# Fitting a helical minibinder to a two-component system regulatory protein

This site on a two-component system regulatory protein poses a mixed chemical problem: oily side chains lie among charged groups and exposed backbone. A binder has to cover the former while offering partners to any polar atoms it takes away from water. The binder here has 64 residues, arranged as two helices joined by a loop.

Target sequence: MNFPFDLASEAQILIIDDEPANIALLERLLRRERFDRIASTTDPREATALFTKHKADIILLDLLMPHLDGFALLDQFTRLIGPDDFIPILVLTADVTTETRRRALSLGAKDFLVKPIDTVETVLRIVNLLETRFLFKALKTATLENLAAQPNDFPGLK

Starting binder: SKKEEAERMKNLFIRGSRELQEIQQRAMEAGRASEELVDKGFEENAAAQARLKKELLEHLEEIQ

A model of the two together, with the target as the first chain:
């Protein structure tokens, strides 16, 4: 597929995991692939502020955090993103139970990976989600520019 | 026309987004789902995303 975007230089990645070693692993993995714009936190209470501040294009979320229900945070992100935007949430968790997977899917997770992660698979899944994200952004921008570029010289009729 | 192209792009996203939302709703309604049902849901989710991605790319190429 001939993809027209430089994802590594442009994508804003947000990592939320209470364990610093998991963040360090993901950051090292992503920087090796030339992703330069990575924000992370071990404190889920900072997560939504960081999402907004950095204009995240993808969220990497661990569900098993001792101080906040990761499902509650997943639900909060899905509500914040809303139905008219495509900002993927990739769940990474050690909990492989059917109920955990069902809840993640029902709350809007776009993909689900089991820890310990396979580094090649993880990069491929992130890239795949980001490709859809950037196509969506480009088309949304083009749609708004096309509407604005045809100012209404004909009030009420098209 | 450019206005028709913009509306077509919007409709492609709406269809893809609706398909993804329907999968989410079915997973929510499943309650105590079997492993097979949840696996199918993730497979359908991935397939729907692949279709959306393909349609978005094709449309972008058409307008460029």
């Amino acid at each position: 597929m001939n993809f027209p975007f430089d994802l590594a230089s442009e994508a804003q990645i947000l990592i939320i995991d209470d364990e610093p070693a998991n963040i360090a692993l993901l950051e090292r993995l992503l920087r090796r692939e030339r992703f330069d714009r990575i924000a992370s936190t071990t404190d889920p209470r900072e997560a939504t502020a960081l999402f907004t501040k950095h204009k995240a294009d993808i969220i990497l979320l661990d569900l098993l955090m001792p101080h906040l229900d990761g499902f509650a945070l997943l639900d909060q992100f899905t509500r914040l993103i809303g139905p008219d935007d495509f900002i993927p949430i990739l769940v990474l968790t050690a909990d492989v139970t059917t109920e955990t997977r069902r809840r993640a899917l029902s709350l809007g997770a776009k993909d689900f990976l089991v820890k310990p992660i396979d580094t090649v698979e993880t990069v491929l899944r992130i890239v795949n989600l980001l490709e859809t994200r950037f196509l969506f952004k480009a088309l949304k921008t083009a749609t708004l520019e096309n509407l604005a570029a045809q100012p209404n010289d004909f009030p009420g009729l098209k | 026309s450019k206005k028709e192209e913009a509306e077509r792009m919007k409709n492609l996203f709406i269809r893809g987004s609706r398909e993804l939302q329907e999968i989410q709703q079915r997973a929510m309604e499943a309650g105590r789902a079997s492993e097979e049902l949840v696996d199918k849901g993730f497979e359908e989710n991935a397939a729907a995303q692949a279709r959306l991605k393909k349609e978005l790319l094709e449309h972008l190429e058409e307008i460029q």

The structures, and the verdicts on whether a change strengthens, weakens or preserves binding, come from computation rather than measurement. Each mutant is built on and compared with the reference, the best design so far. All changes are made in the binder.

## The loop and the helical faces

Problem: Binder Ala33, in the loop, only grazes target Thr98 and Arg102. What does A33K do?

Solution: The mutant ranks lower, so the starting design remains the reference. No reliable bound arrangement emerges, which leaves repulsion between the lysine and target Arg102 as only a guess.

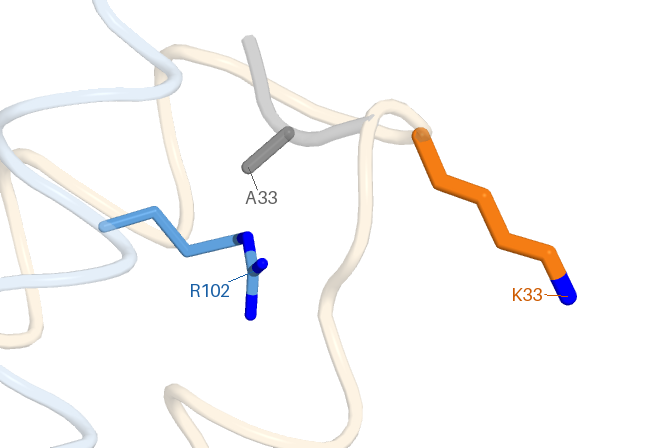
A33K beside target Arg102, with the old side chain gray, the new one orange and the target residue blue. Throughout, dashed lines are the polar contacts of just the one model drawn; the text counts only contacts that most of the models share.

Problem: Binder Ile14, in the first helix, has no steady partner, while His59, in the second, rests against target Leu139. How do I14R and H59L fare together?

Solution: Predicted binding is greatly improved, and both changes enter the reference. Arg14 forms a salt bridge with target Asp84, and Leu59 keeps the contact with target Leu139. Elsewhere, binder Met9 gains target Phe136 and Lys140, while binder Asn45 loses a hydrogen bond to the target backbone. Charge pairing and an oilier neighbor for target Leu139 may both help, but their shares cannot be separated.

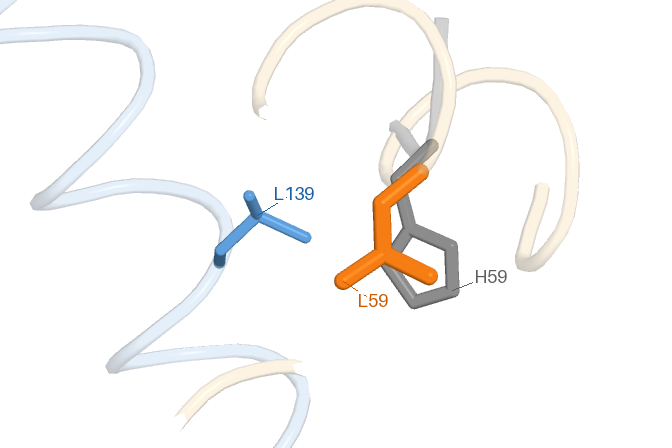
H59L beside target Leu139.

Problem: In the second helix, binder Lys53 makes a salt bridge with target Glu131, hydrogen bonds to Asn128 and touches Thr132. What follows from K53R?

Solution: The mutant is far inferior by the score and is dropped. Arg53 hydrogen bonds to target Thr132 and the Asn128 backbone and reaches Leu135, but the salt bridge disappears. Several distant contacts also shift, so the penalty may reflect a wider rearrangement in this design more than any single lost bond.

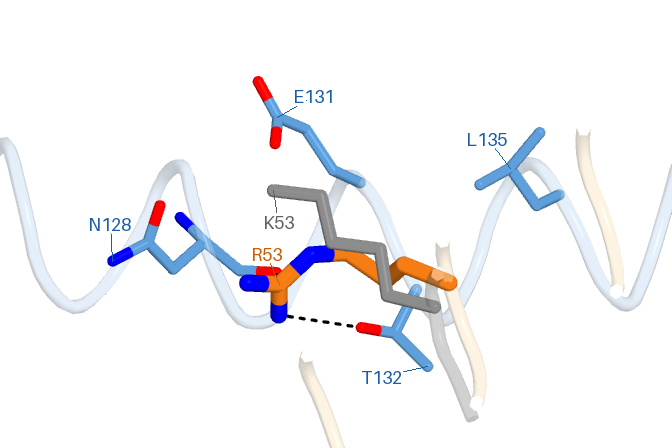
K53R among target Asn128, Glu131, Thr132 and Leu135.

Problem: The backbone of binder Gly31, in the loop, hydrogen bonds to target Arg102. Binder Gln49, in the second helix, bonds to the backbone of target Lys110. What happens with G31R and Q49L?

Solution: The pair ranks far lower and is discarded. The binder cannot be placed with confidence. Leucine lacks glutamine's hydrogen-bonding amide, and arginine may strain the loop or repel target Arg102, so either change could be responsible.

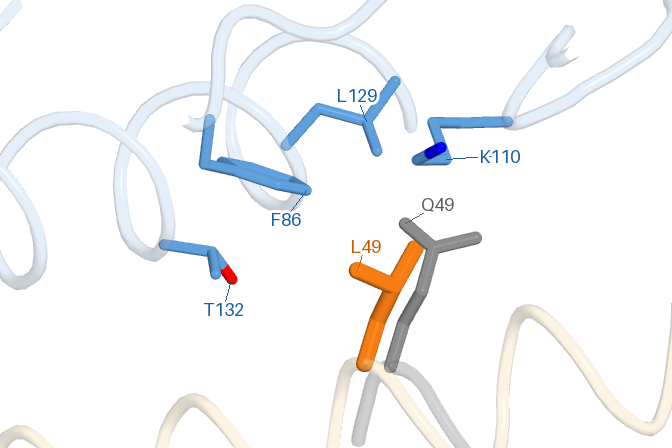
Q49L with target Phe86, Lys110, Leu129 and Thr132.

## Along the first helix

Problem: Binder Lys2, at the start of the helix, lies against target Asn146. Where does K2R rank?

Solution: It ranks about level with the reference, which keeps lysine. Arg2 touches the same target residue, suggesting that either long, positive side chain serves here.

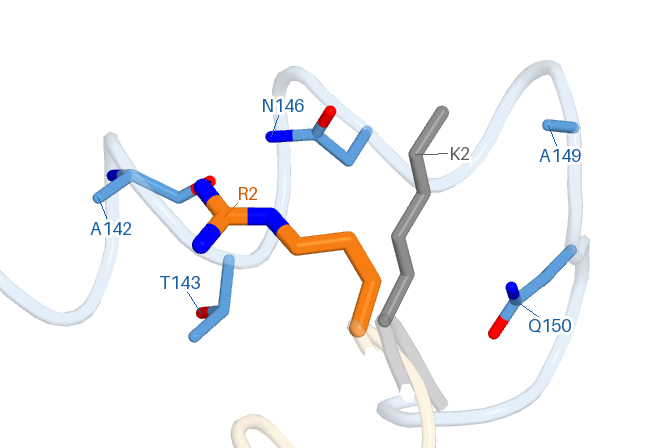
K2R near target Thr143, Asn146 and Gln150.

Problem: Binder Met9 nestles against target Phe136, Leu139 and Lys140. What is the effect of M9F?

Solution: The change is predicted to strengthen binding greatly and is carried forward. Phe9 keeps those partners and also reaches target Leu144 in this model. A broad, rigid ring probably fills this largely hydrophobic patch more fully than flexible methionine does.

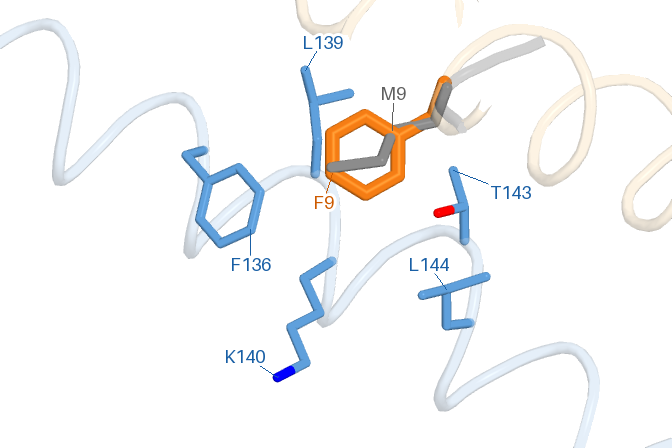
M9F with target Phe136, Leu139, Lys140 and Leu144.

Problem: Near the loop, binder Met28 hydrogen bonds through its backbone to target Arg102. How does M28R compare?

Solution: Predicted binding is essentially unchanged, and methionine stays. Arg28 retains the bond and adds another to the backbone of target Ser106. The new bond may merely repay the cost of taking polar groups out of water.

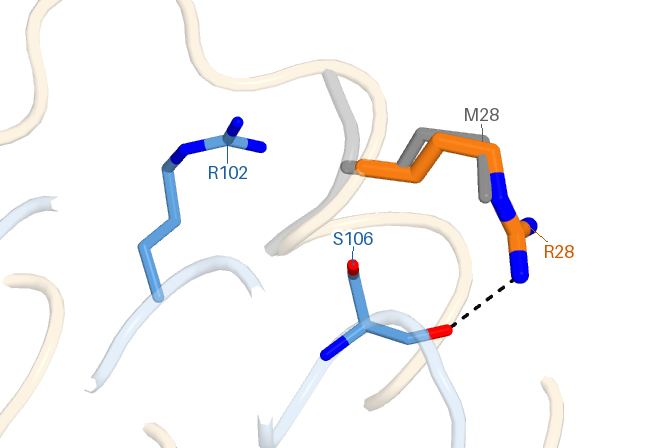
M28R beside target Arg102 and Ser106.

## Along the second helix

Problem: Binder Leu56 sits against target Leu135, Phe136 and Leu139. What comes of L56M?

Solution: The two designs are about equal by the score, so leucine remains. Met56 covers the same residues and also touches target Thr132. This patch appears to accept either of these similarly sized nonpolar side chains.

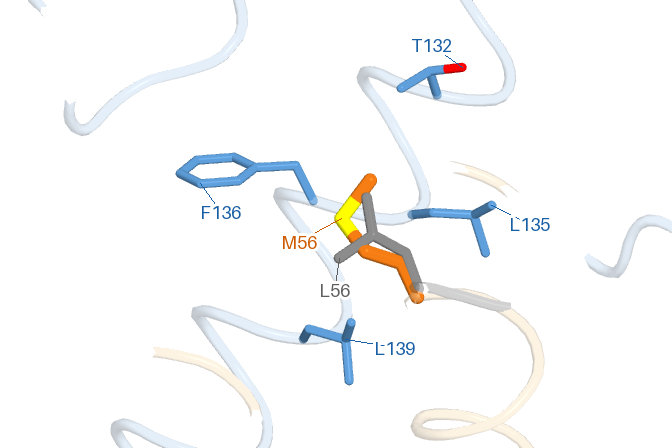
L56M with target Thr132, Leu135, Phe136 and Leu139.

Problem: The ring of binder Phe42 contacts target Arg101, Leu105 and Phe112. What does adding a hydroxyl through F42Y do?

Solution: The ranking hardly moves, and the change is not kept. Tyr42 preserves the packing and hydrogen bonds to the backbone of target Arg101 and Leu105. The ring common to both residues probably supplies most of the benefit.

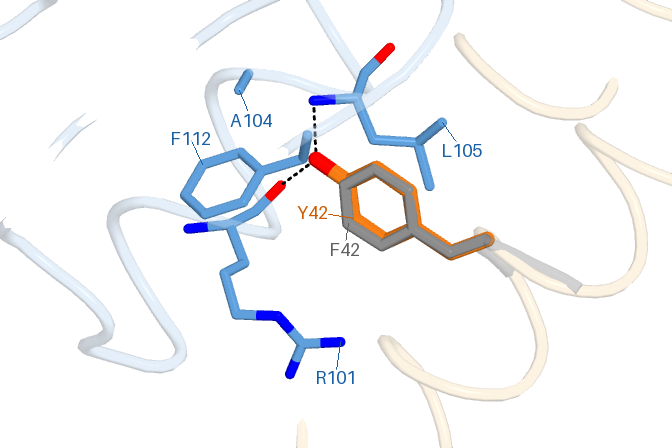
F42Y among target Arg101, Ala104, Leu105 and Phe112.

Problem: Binder Asp39 forms a salt bridge with target Arg101, and binder Leu57 touches target Met1 and Leu135. How does a mutant with D39Y and L57S fare?

Solution: Predicted binding is sharply reduced, and the reference stands. The modelled complex is too uncertain to supply contacts. Tyrosine removes a complementary charge and serine removes hydrophobic surface, and either loss or both could matter.

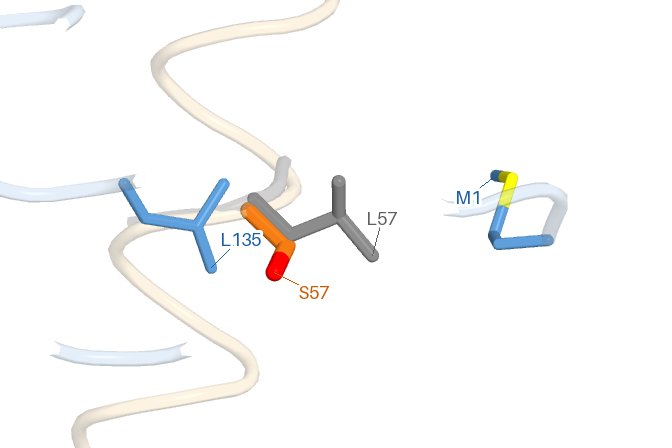
L57S near target Met1 and Leu135, with the mutant laid onto the reference's pose.

Problem: Binder Leu52 leans on target Phe86, a helical turn from where binder Leu56 meets target Leu135, Phe136 and Leu139. What results from L52Y with L56P?

Solution: This mutant ranks far lower and is set aside, with no dependable placement on the target. Proline lacks the backbone hydrogen that a helix uses, making it a plausible culprit, but crowding by the tyrosine cannot be excluded.

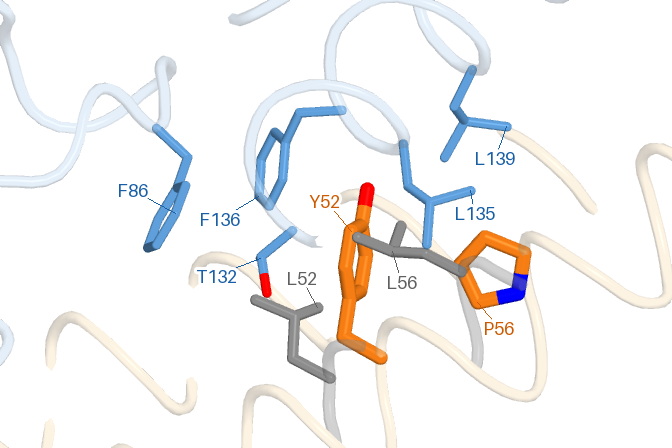
L52Y and L56P with target Phe86, Leu135, Phe136 and Leu139.

Problem: Binder Glu35 only brushes target Thr98, whereas binder Gln49 lies against target Lys110 and bonds to its backbone. What do E35Q and Q49H do?

Solution: Together they are predicted to weaken binding greatly, and neither is kept. Gln35 remains peripheral. His49 leaves target Lys110 for Phe86, Asn128, Leu129 and Thr132, hydrogen bonding to the last. Both mutants that replace binder Gln49 fare badly, suggesting that its bond to the target backbone matters, although each carries a second change.

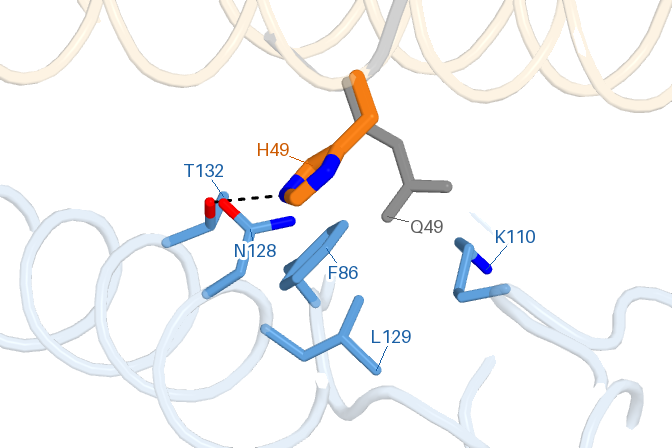
Q49H among target Phe86, Lys110, Asn128, Leu129 and Thr132.

## The loop, the polar patch and the rim

Problem: Binder Arg32, in the loop, makes no lasting contact with the target. What happens when R32G removes its side chain?

Solution: The mutant ranks higher and becomes the reference. Gly32 only skims target Glu99 and Arg102, and binder Gly31 loses its backbone bond to that arginine. The contacts do not explain the gain. Glycine may ease the turn or relieve repulsion from nearby target arginines.

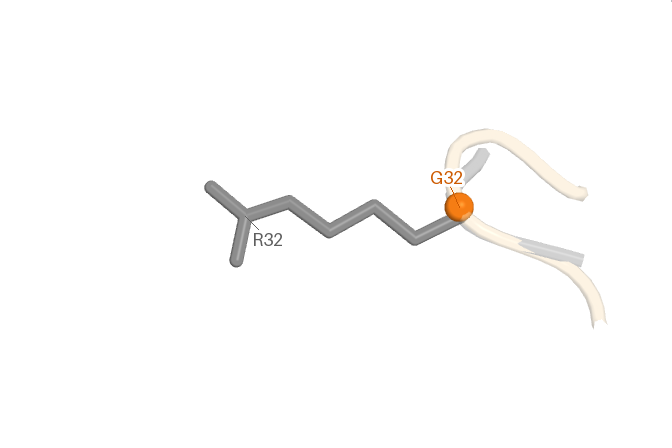
R32G, with no target residue close enough to be drawn.

Problem: In a reference that now carries Phe9 and Gly32, binder Lys53 still engages target Asn128, Glu131 and Thr132. How does K53R fare in this setting?

Solution: Predicted binding is about the same, and lysine is retained. Arg53 touches and hydrogen bonds to target Thr132, while the salt bridges to target Glu131 and, from binder Arg14, to target Asp84 both vanish. The contacts do not explain why the earlier penalty is absent, but the effect seems to depend on the rest of the binder.

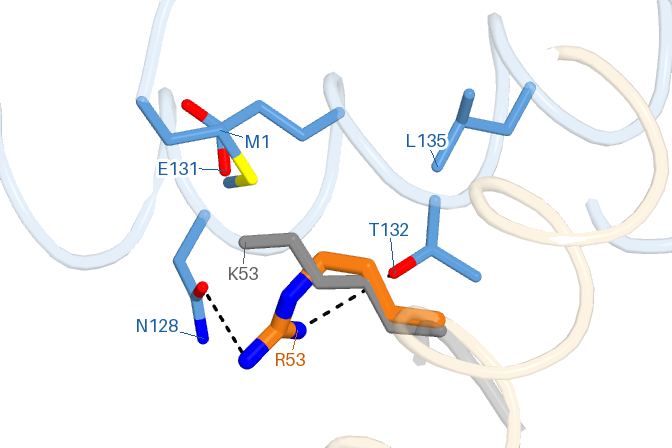
K53R with target Met1, Asn128, Glu131, Thr132 and Leu135.

Problem: Early in the first helix, binder Glu5 makes glancing contact with target Thr143 and Asn146. What does shortening it through E5D do?

Solution: The mutant ranks alongside the reference and is not adopted. Asp5 grazes only target Thr143. With the charge preserved and so little contact, length probably matters little.

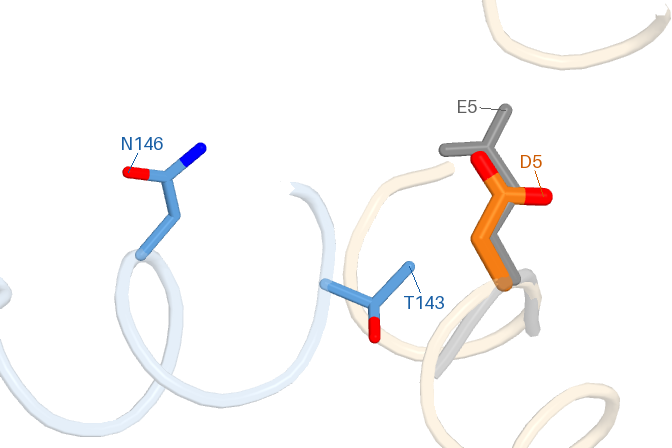
E5D near target Thr143 and Asn146.

Problem: Binder Gly41, in the second helix, scarcely reaches target Leu105. How does G41F compare?

Solution: Neither design is clearly superior by the score, so glycine stays. Phe41 settles against target Leu105, but contacts elsewhere disappear, including the salt bridge from binder Arg14 to target Asp84. Gains and losses may cancel.

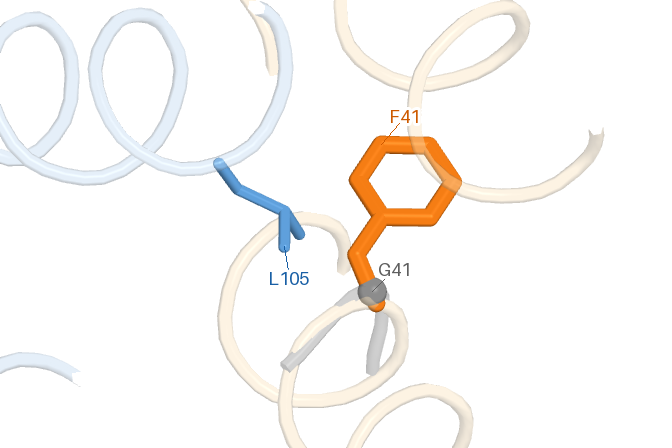
G41F beside target Leu105.

Problem: Near the end of the second helix, binder Leu60 touches target Ala138 and Leu139. What is the effect of L60Y?

Solution: Predicted binding is effectively unchanged, and the reference keeps leucine. Tyr60 additionally reaches target Pro4, Phe5 and Leu135, while binder Lys2 and Leu20 lose contacts. This edge seems to have room for a ring without rewarding it.

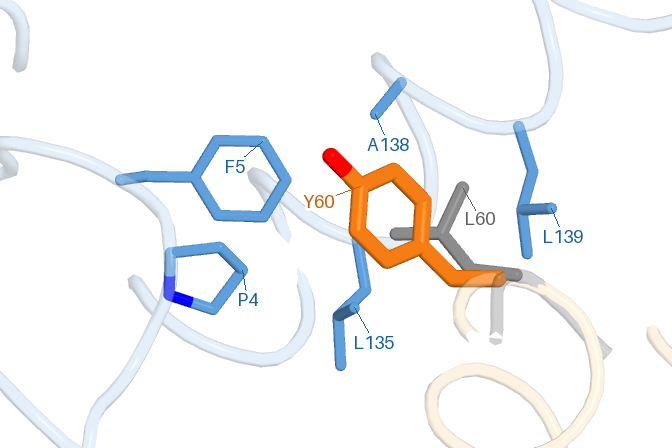
L60Y with target Pro4, Phe5, Leu135, Ala138 and Leu139.

## The interface as a whole

The best design carries M9F, I14R, R32G and H59L. It ranks far higher than the start, and its interface is predicted with confidence.

Final binder: SKKEEAERFKNLFRRGSRELQEIQQRAMEAGGASEELVDKGFEENAAAQARLKKELLELLEEIQ

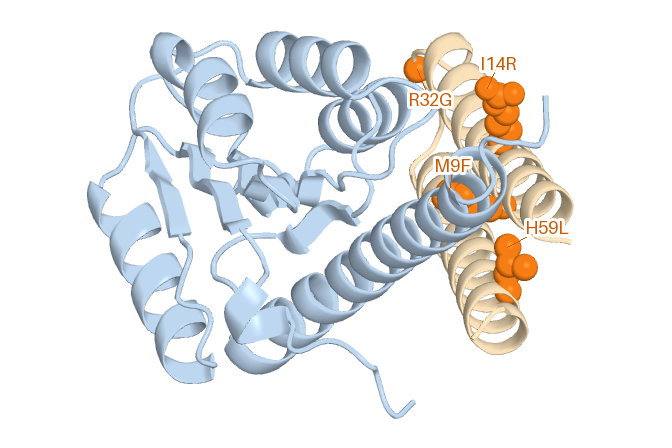
The final complex, with the target pale blue, the binder pale orange and side chains that differ from the start as orange spheres.

The predictions favor hydrophobic cover for target Leu135, Phe136 and Leu139. Phenylalanine at binder position 9 is the clearest single gain, alongside leucine or methionine at 56 and leucines at 57, 59 and 60. In the models, binder Phe13 and Leu52 cover target Phe86, and an aromatic ring at binder position 42 meets target Leu105 and Phe112.

Around these patches, the favored design pairs binder Gln49 with the backbone of target Lys110, binder Asp39 with target Arg101, and binder Arg14 with target Asp84, though none of these is tested alone. Lysine is the safer choice at binder position 53, and glycine is preferred to arginine at 32.

The predictions argue against lysine at binder position 33 and, less directly, against proline within the second helix or removing established polar and hydrophobic partners. Extra bulk or hydrogen bonds alone do not reliably improve predicted binding.